# Designing a minibinder against an archaeal propionyl-CoA carboxylase

The target is propionyl-CoA carboxylase, a biotin-dependent enzyme, from a Candidatus Bathyarchaeota archaeon. The sequence used here may be just one domain of it.

Target sequence: MKTYEVFVNKKAHNVRVAKKDEGLFLVDVNGKNVEVKMTTSNNGRRVFLEINGGRTVQAEILEAYSGLWQIKIGGKTFEVQQPTFASKLGDVKFEPAASTPLKKSAASTVSIKDAVLAPIAGRIVALKVAVGQKVSRGECVCILEAMKMANEVTAPRDGVVKEVRVSEGAIVNKGDVLAVIA

Its site combines an exposed strand, from Met149 to Thr154, with nearby loops carrying Pro119, Ile120 and Met147. A 63-residue minibinder lays its third strand alongside the target's strand and rests its helix against those loops.

Starting binder: SDPLYAVIFRLEDGRLRVELYREDSDGNLHLLMRSRDSPGDVREHIAFYRSNGYRVVLEFVLN

Predicted complex (target, then binder):
Amino acid sequence: MKTYEVFVNKKAHNVRVAKKDEGLFLVDVNGKNVEVKMTTSNNGRRVFLEINGGRTVQAEILEAYSGLWQIKIGGKTFEVQQPTFASKLGDVKFEPAASTPLKKSAASTVSIKDAVLAPIAGRIVALKVAVGQKVSRGECVCILEAMKMANEVTAPRDGVVKEVRVSEGAIVNKGDVLAVIA
Amino acid sequence: SDPLYAVIFRLEDGRLRVELYREDSDGNLHLLMRSRDSPGDVREHIAFYRSNGYRVVLEFVLN
Repeated sequence: MKTYEVFVNKKAHNVRVAKKDEGLFLVDVNGKNVEVKMTTSNNGRRVFLEINGGRTVQAEILEAYSGLWQIKIGGKTFEVQQPTFASKLGDVKFEPAASTPLKKSAASTVSIKDAVLAPIAGRIVALKVAVGQKVSRGECVCILEAMKMANEVTAPRDGVVKEVRVSEGAIVNKGDVLAVIA
Repeated sequence: SDPLYAVIFRLEDGRLRVELYREDSDGNLHLLMRSRDSPGDVREHIAFYRSNGYRVVLEFVLN
């Protein structure tokens, strides 16, 4: 069961979610349990919820950012925030939900998911991994300086570092391959 | 391509923390980058991340 702290119109709520089956969830909101059958369309921007096998609710996701959503239900718009993303990710909650609906053949060995890409332009000021090193998803691969800030570029998956394609001092552009993890 | 988000945290002491995310087709968020807490101009950071294709989210870190 996953636990979330979210803010809806700046009011805190504790939410626990258990996936029971495809599209079926048991949800606890502030101690109230509901069974939710969820159907999505339009790349997840329109959500249909069947609450406790009876009531249907339609929600539309108007804006979706990391940690911030604007959701419309019944003509009313809600601002939902899940603050402290760093602390949420630091809890090491690796859920494989992304691996279920888009099953790719293992014969496709060239995968963008194996590459650590530069998320912005900058200068590599430190390498934190070496070829052959085992890494976990979210582990720092290198330090990228941009905007006079030291930025930890993180591994996109668990694996072993197969290549390091940059050196300390290198100038990189967004999308440059920094390392390969397999 | 997957949506990109830049979350700029405005800390009480005036420093900034930036986290970059990619949203996959299932709606899951993947952390790409996390800055150290640093002084900085929030408007410069907004402009910088928007120019890099990120949708910017501003947050205040509450104690």

All structures and binding outcomes here are computed, and none has been checked by experiment. Each round makes substitutions in the best design so far and is compared with it.

## The strands facing the target's Pro119

Round 1: What does L20E do to a second-strand leucine that rests against the target's Pro119?

Result: Predicted affinity falls sharply. The binder can no longer be placed with confidence, possibly because a charged group is costly to bury against a proline ring.

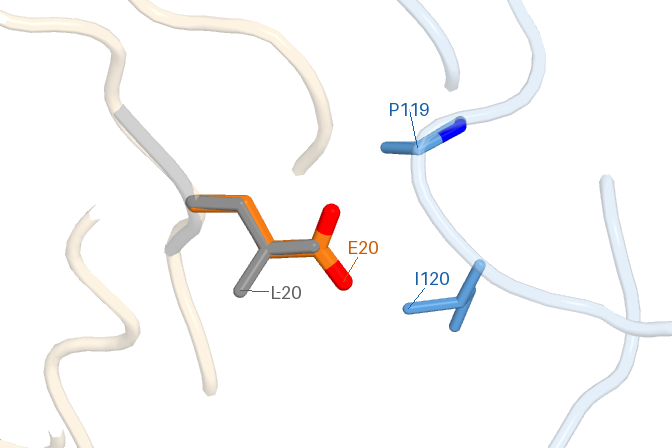
L20E overlaid on the earlier pose near Pro119 and Ile120, with the old side chain gray, the new one orange and target residues blue. Only one of the repeated predictions is pictured each time, with dashes for its possible hydrogen bonds; the text follows the consensus of the predictions, so the two can differ.

Round 2: How does M33R fare, given that this third-strand methionine touches the target's Pro119, Ile120, Asn151 and Val153?

Result: The calculation strongly disfavors it and finds no reliable pose. Arginine's bulky, charged tip probably suits this largely nonpolar hollow poorly.

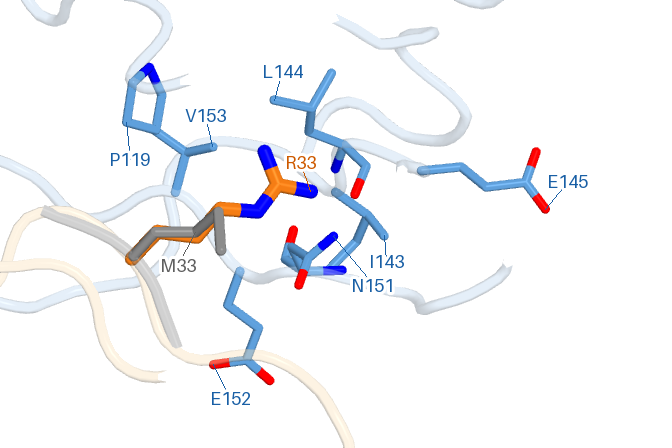
M33R overlaid on the earlier pose, with target residues including Pro119, Asn151 and Val153.

## The rim of the interface

Round 3: What comes of R55V, at a fourth-strand position with no lasting target contact?

Result: Predicted binding is about the same, so the starting design stays. The pose shifts, but valine also stays free of the target.

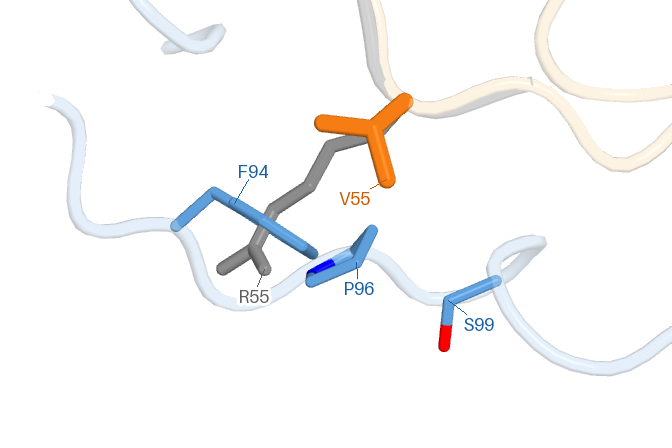
R55V near the target's Phe94, Pro96 and Ser99.

Round 4: What happens with S38T, where a loop serine leans on the target's Met149?

Result: The variant is a poorer predicted binder. Threonine still meets Met149, but the pose moves and the binder's Leu31 loses its packing against the target's Thr154. The extra methyl group may be awkward here.

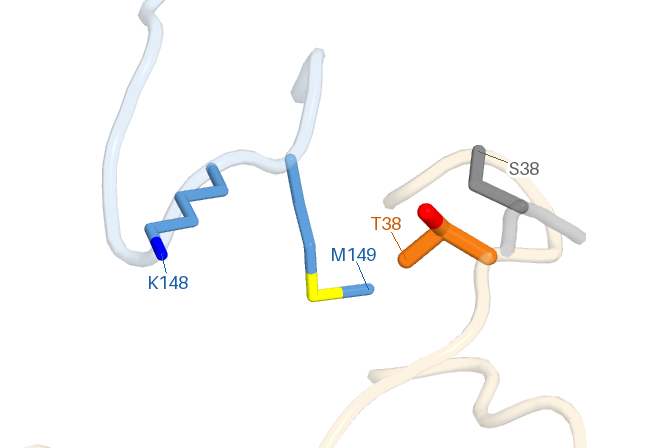
S38T beside the target's Lys148 and Met149.

Round 5: How does N52V+R55Y compare? The helix residue Asn52 touches the target's Ile120 and forms a backbone hydrogen bond with its Lys174, while Arg55 has no steady partner.

Result: Predicted affinity holds level, and the pair is not kept. Val52 retains the Lys174 bond but loses Ile120, and Tyr55 finds no partner. The binder's Arg36 gains a salt bridge to the target's Glu152, perhaps offsetting the loss.

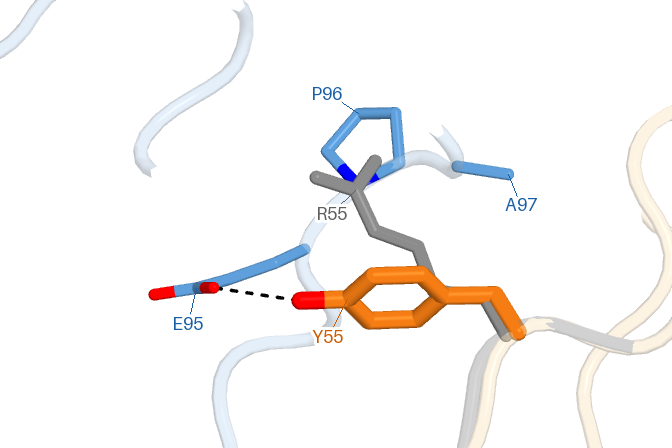
R55Y near the target's Glu95, Pro96 and Ala97.

## The outer strands and loops

Round 6: Does V7S matter, at a first-strand valine with no stable hold on the target?

Result: The calculation shows no real preference, and valine stays. Serine makes no lasting contact either.

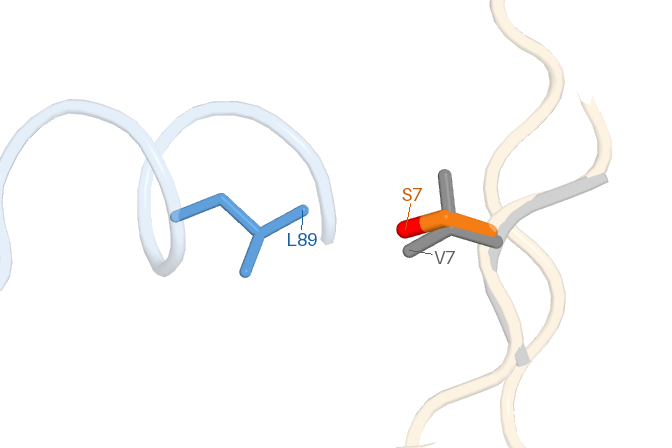
V7S near the target's Leu89.

Round 7: What about S25E, in a loop position that does not engage the target?

Result: Predicted binding is essentially unchanged, so serine remains. Glutamate finds no partner, and salt bridges that appear away from the main site bring no evident benefit.

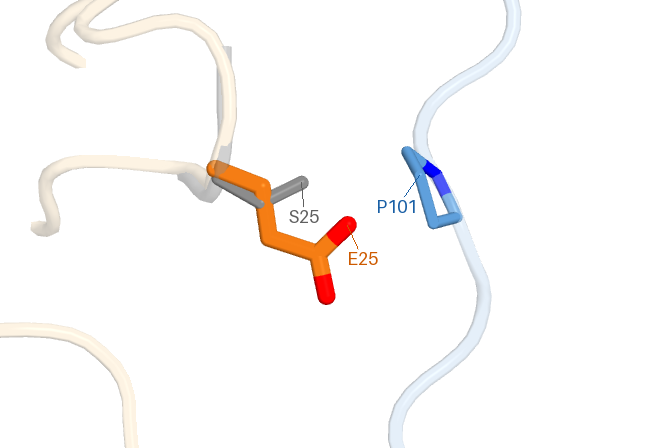
S25E near the target's Pro101.

Round 8: What is the effect of L16V, where a second-strand leucine just grazes the target's Met149?

Result: Predicted binding is weaker. The shorter valine loses that touch. So faint a contact hardly explains the drop, and leucine may also support the binder's own core.

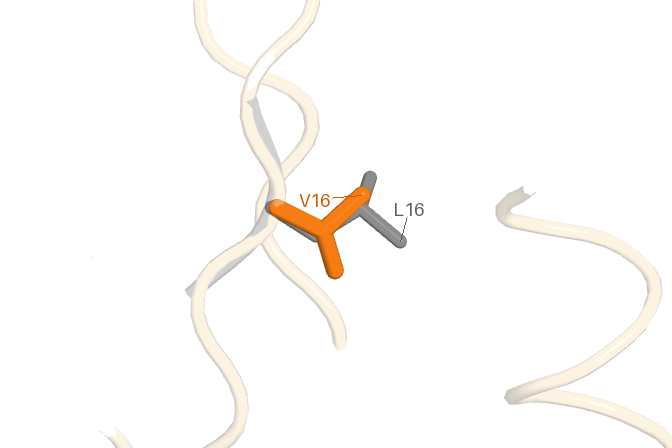
L16V, with no target residue close enough to draw.

## The helix and the paired strand

Round 9: How does E19R+N52E fare? Glu19, on the second strand, has no steady contact, while Asn52 meets the target's Ile120 and Lys174.

Result: Predicted affinity rises, and this becomes the best design so far. Glu52 keeps both partners and adds a hydrogen bond to the backbone of the target's Ala121. As the pose shifts, the binder's Arg34 gains a salt bridge with the target's Glu152 and a hydrogen bond to its Gly138 backbone. Arg19 makes no lasting contact, so Glu52 is the more obvious contributor, but the pair cannot be separated.

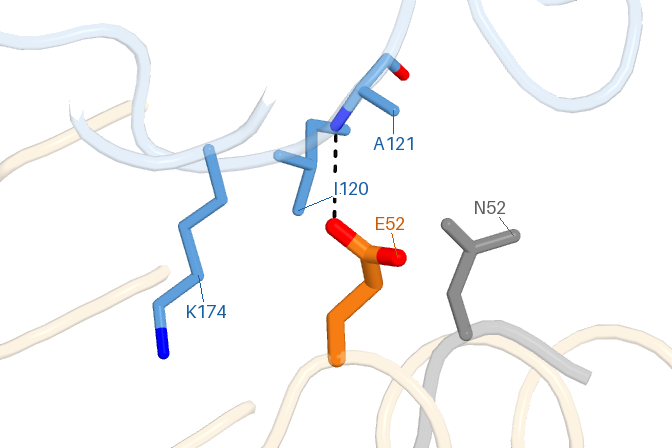
N52E with the target's Ile120, Ala121 and Lys174.

Round 10: What follows from R34N+H45W? Arg34, on the third strand, holds the target's Glu152 and Gly138, and His45, on the helix, lies against its Met147 and Met149.

Result: Predicted binding is much weaker. Asn34 keeps only the backbone pairing with Glu152, while Trp45 still touches both methionines. The lost arginine bonds, the bulk of tryptophan or both could be responsible.

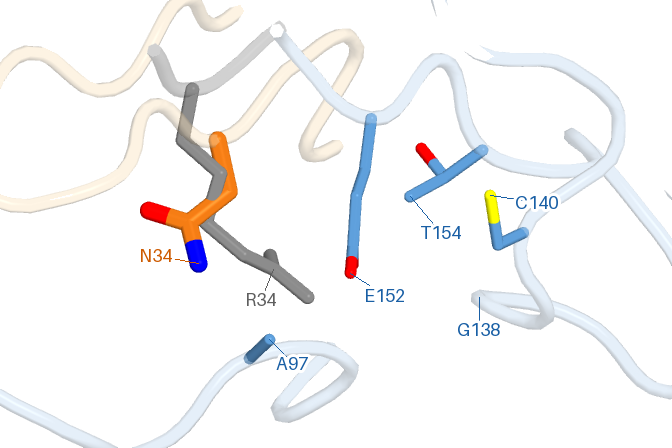
R34N with target residues including Gly138, Glu152 and Thr154.

Round 11: And R34Q+E59L, which replaces the same arginine and a fourth-strand glutamate hydrogen-bonded to the target's Thr84?

Result: The calculation disfavors the pair. Gln34 hydrogen-bonds to Glu152 but loses the salt bridge and the Gly138 bond, and Leu59 trades Thr84 for the target's Gln81. Both rounds suggest that arginine's charge and reach matter, though neither isolates it.

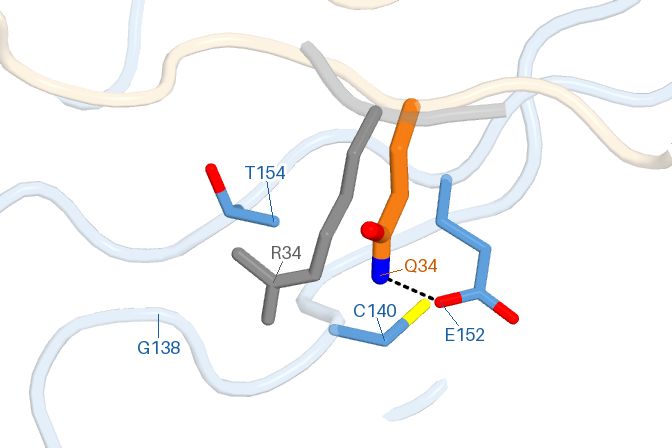
R34Q with the target's Gly138, Cys140, Glu152 and Thr154.

## Around the third strand

Round 12: What does G27A+L62R change? Gly27, on the third strand, brushes the target's Lys93, and Leu62, near the binder's end, rests on the target's Lys10.

Result: Predicted affinity barely moves, and neither substitution is kept. Ala27 has no steady contact and Arg62 only skims the target's Glu5, so these outlying contacts seem dispensable.

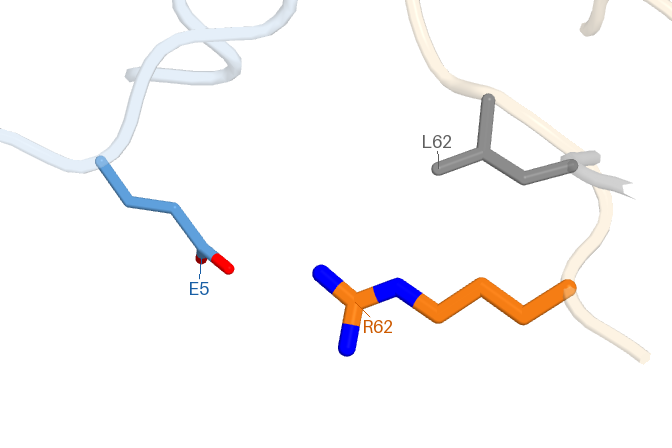
L62R near the target's Glu5.

Round 13: How does M33N compare, with methionine now lying against the target's Pro119, Ile120 and Asn151?

Result: It is a far poorer predicted binder. Asn33 still touches Pro119 and gains a hydrogen bond to Asn151, but loses Ile120. Together with round 2, this suggests that the hollow needs nonpolar filling, which a hydrogen bond does not replace.

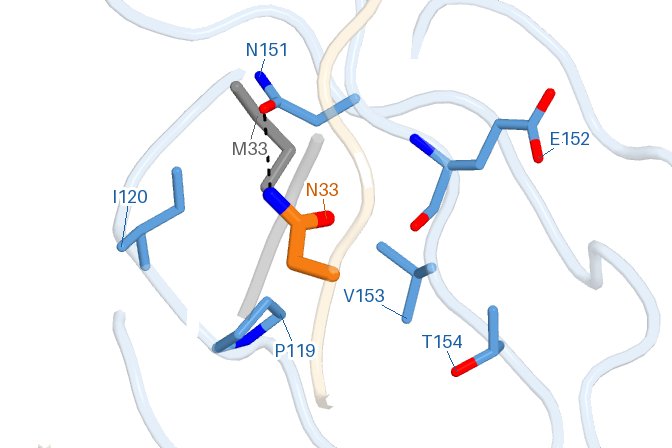
M33N with target residues including Pro119, Ile120 and Asn151.

Round 14: Does S25A make a difference at the unengaged loop serine?

Result: Predicted binding stays comparable, and serine is retained. Like glutamate before it, alanine forms no steady contact.

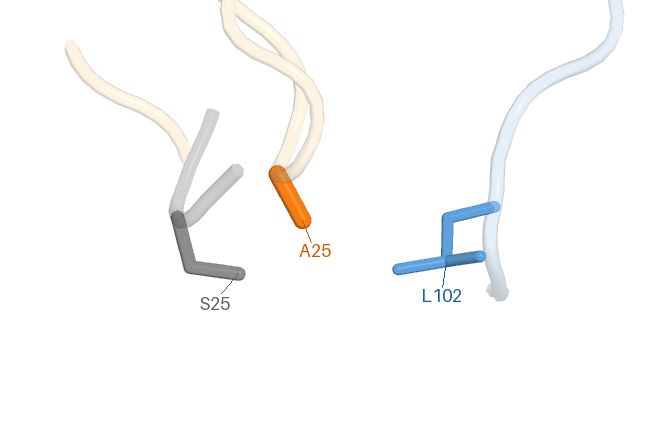
S25A near the target's Leu102.

## The helix end and the strand edge

Round 15: What does R50L do at a helix position that has no lasting contact with the target?

Result: The calculation favors it, making this the best design so far. Leu50 does not engage the target either, and the shifted pose sheds contacts with the target's Lys10 and Tyr65. The contacts do not explain the gain.

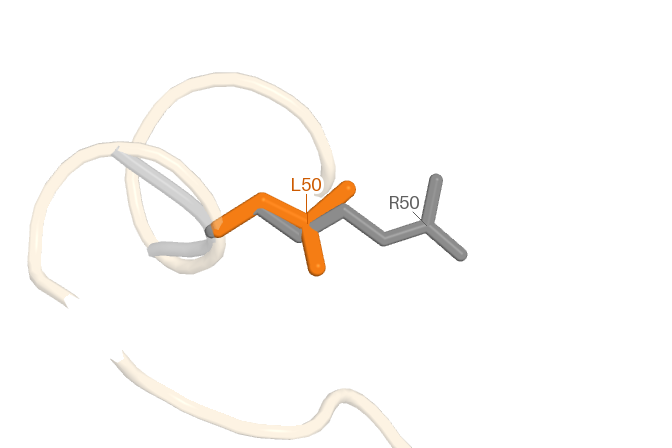
R50L, with no target residue close enough to draw.

Round 16: What happens with E52Y, where glutamate touches the target's Ile120 and hydrogen-bonds with its Ala121 and Lys174?

Result: Predicted affinity falls. Tyrosine lies against all three residues but makes neither hydrogen bond. This spot seems to reward polar bonding over added surface.

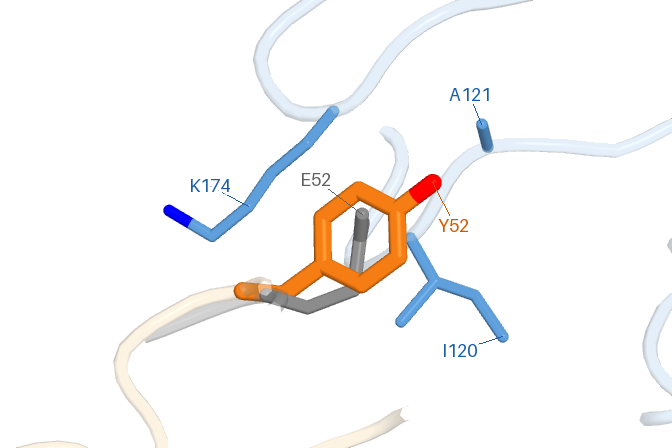
E52Y with the target's Ile120, Ala121 and Lys174.

Round 17: How does L32H+L62W fare? Leu32, on the third strand, bonds through its backbone to the target's Thr154, and Leu62 now has no steady partner.

Result: Predicted binding is weaker. His32 preserves the backbone bonds and Trp62 stays free, so the contacts offer no clear reason, and either substitution could be the cause.

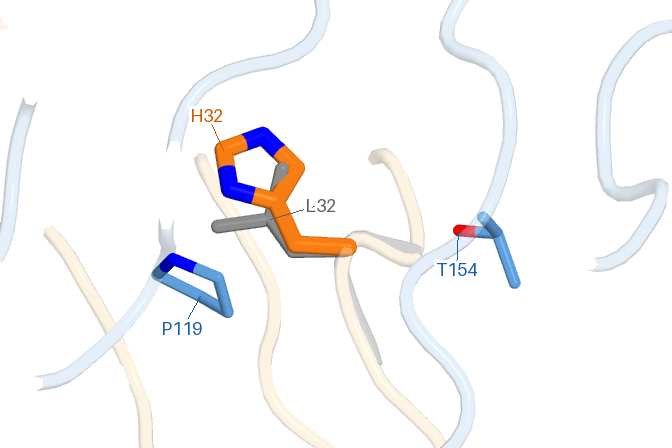
L32H near the target's Pro119 and Thr154.

## The whole interface

The best design overall comes from round 15 and carries E19R+R50L+N52E. It is a far better predicted binder than the start, and its interface is modelled with confidence.

Final binder: SDPLYAVIFRLEDGRLRVRLYREDSDGNLHLLMRSRDSPGDVREHIAFYLSEGYRVVLEFVLN

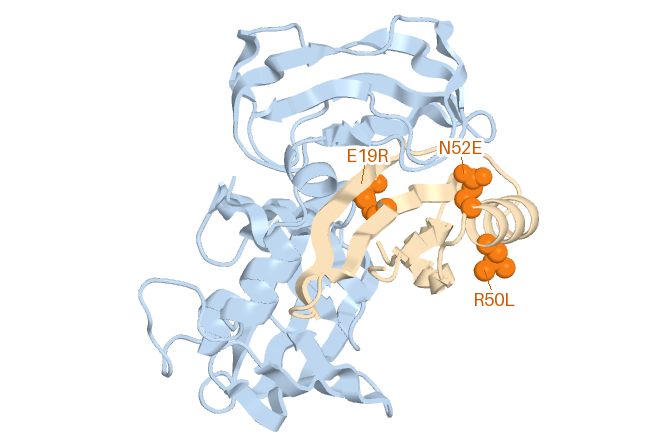
The final complex, with the target pale blue, the binder pale orange and the substituted side chains as orange spheres.

The predictions favor a binder that pairs along the target's Ala150, Glu152 and Thr154, using the backbone of binder residues 31, 32, 34 and 36. Beside that strand, the target's Pro119 and Ile120 call for nonpolar cover, supplied by the binder's Leu20, Met33, Phe48 and Tyr49. The target's Met147 and Met149 are covered by the binder's Ser38, Glu44, His45 and Phe48, with serine preferred to threonine at 38.

At the edges, the calculations favor a long positive side chain at binder position 34, reaching the target's Glu152 and Gly138, and glutamate at 52, bonding to the target's Ala121 backbone. Both preferences rest partly on paired substitutions. Leucine at binder position 50 is also favored, while positions 7, 25 and 55 tolerate the changes tried.

The predictions argue most strongly against a charge at binder position 20 and a polar or charged residue at 33. They also disfavor shortening the binder's Leu16 and placing tyrosine at 52.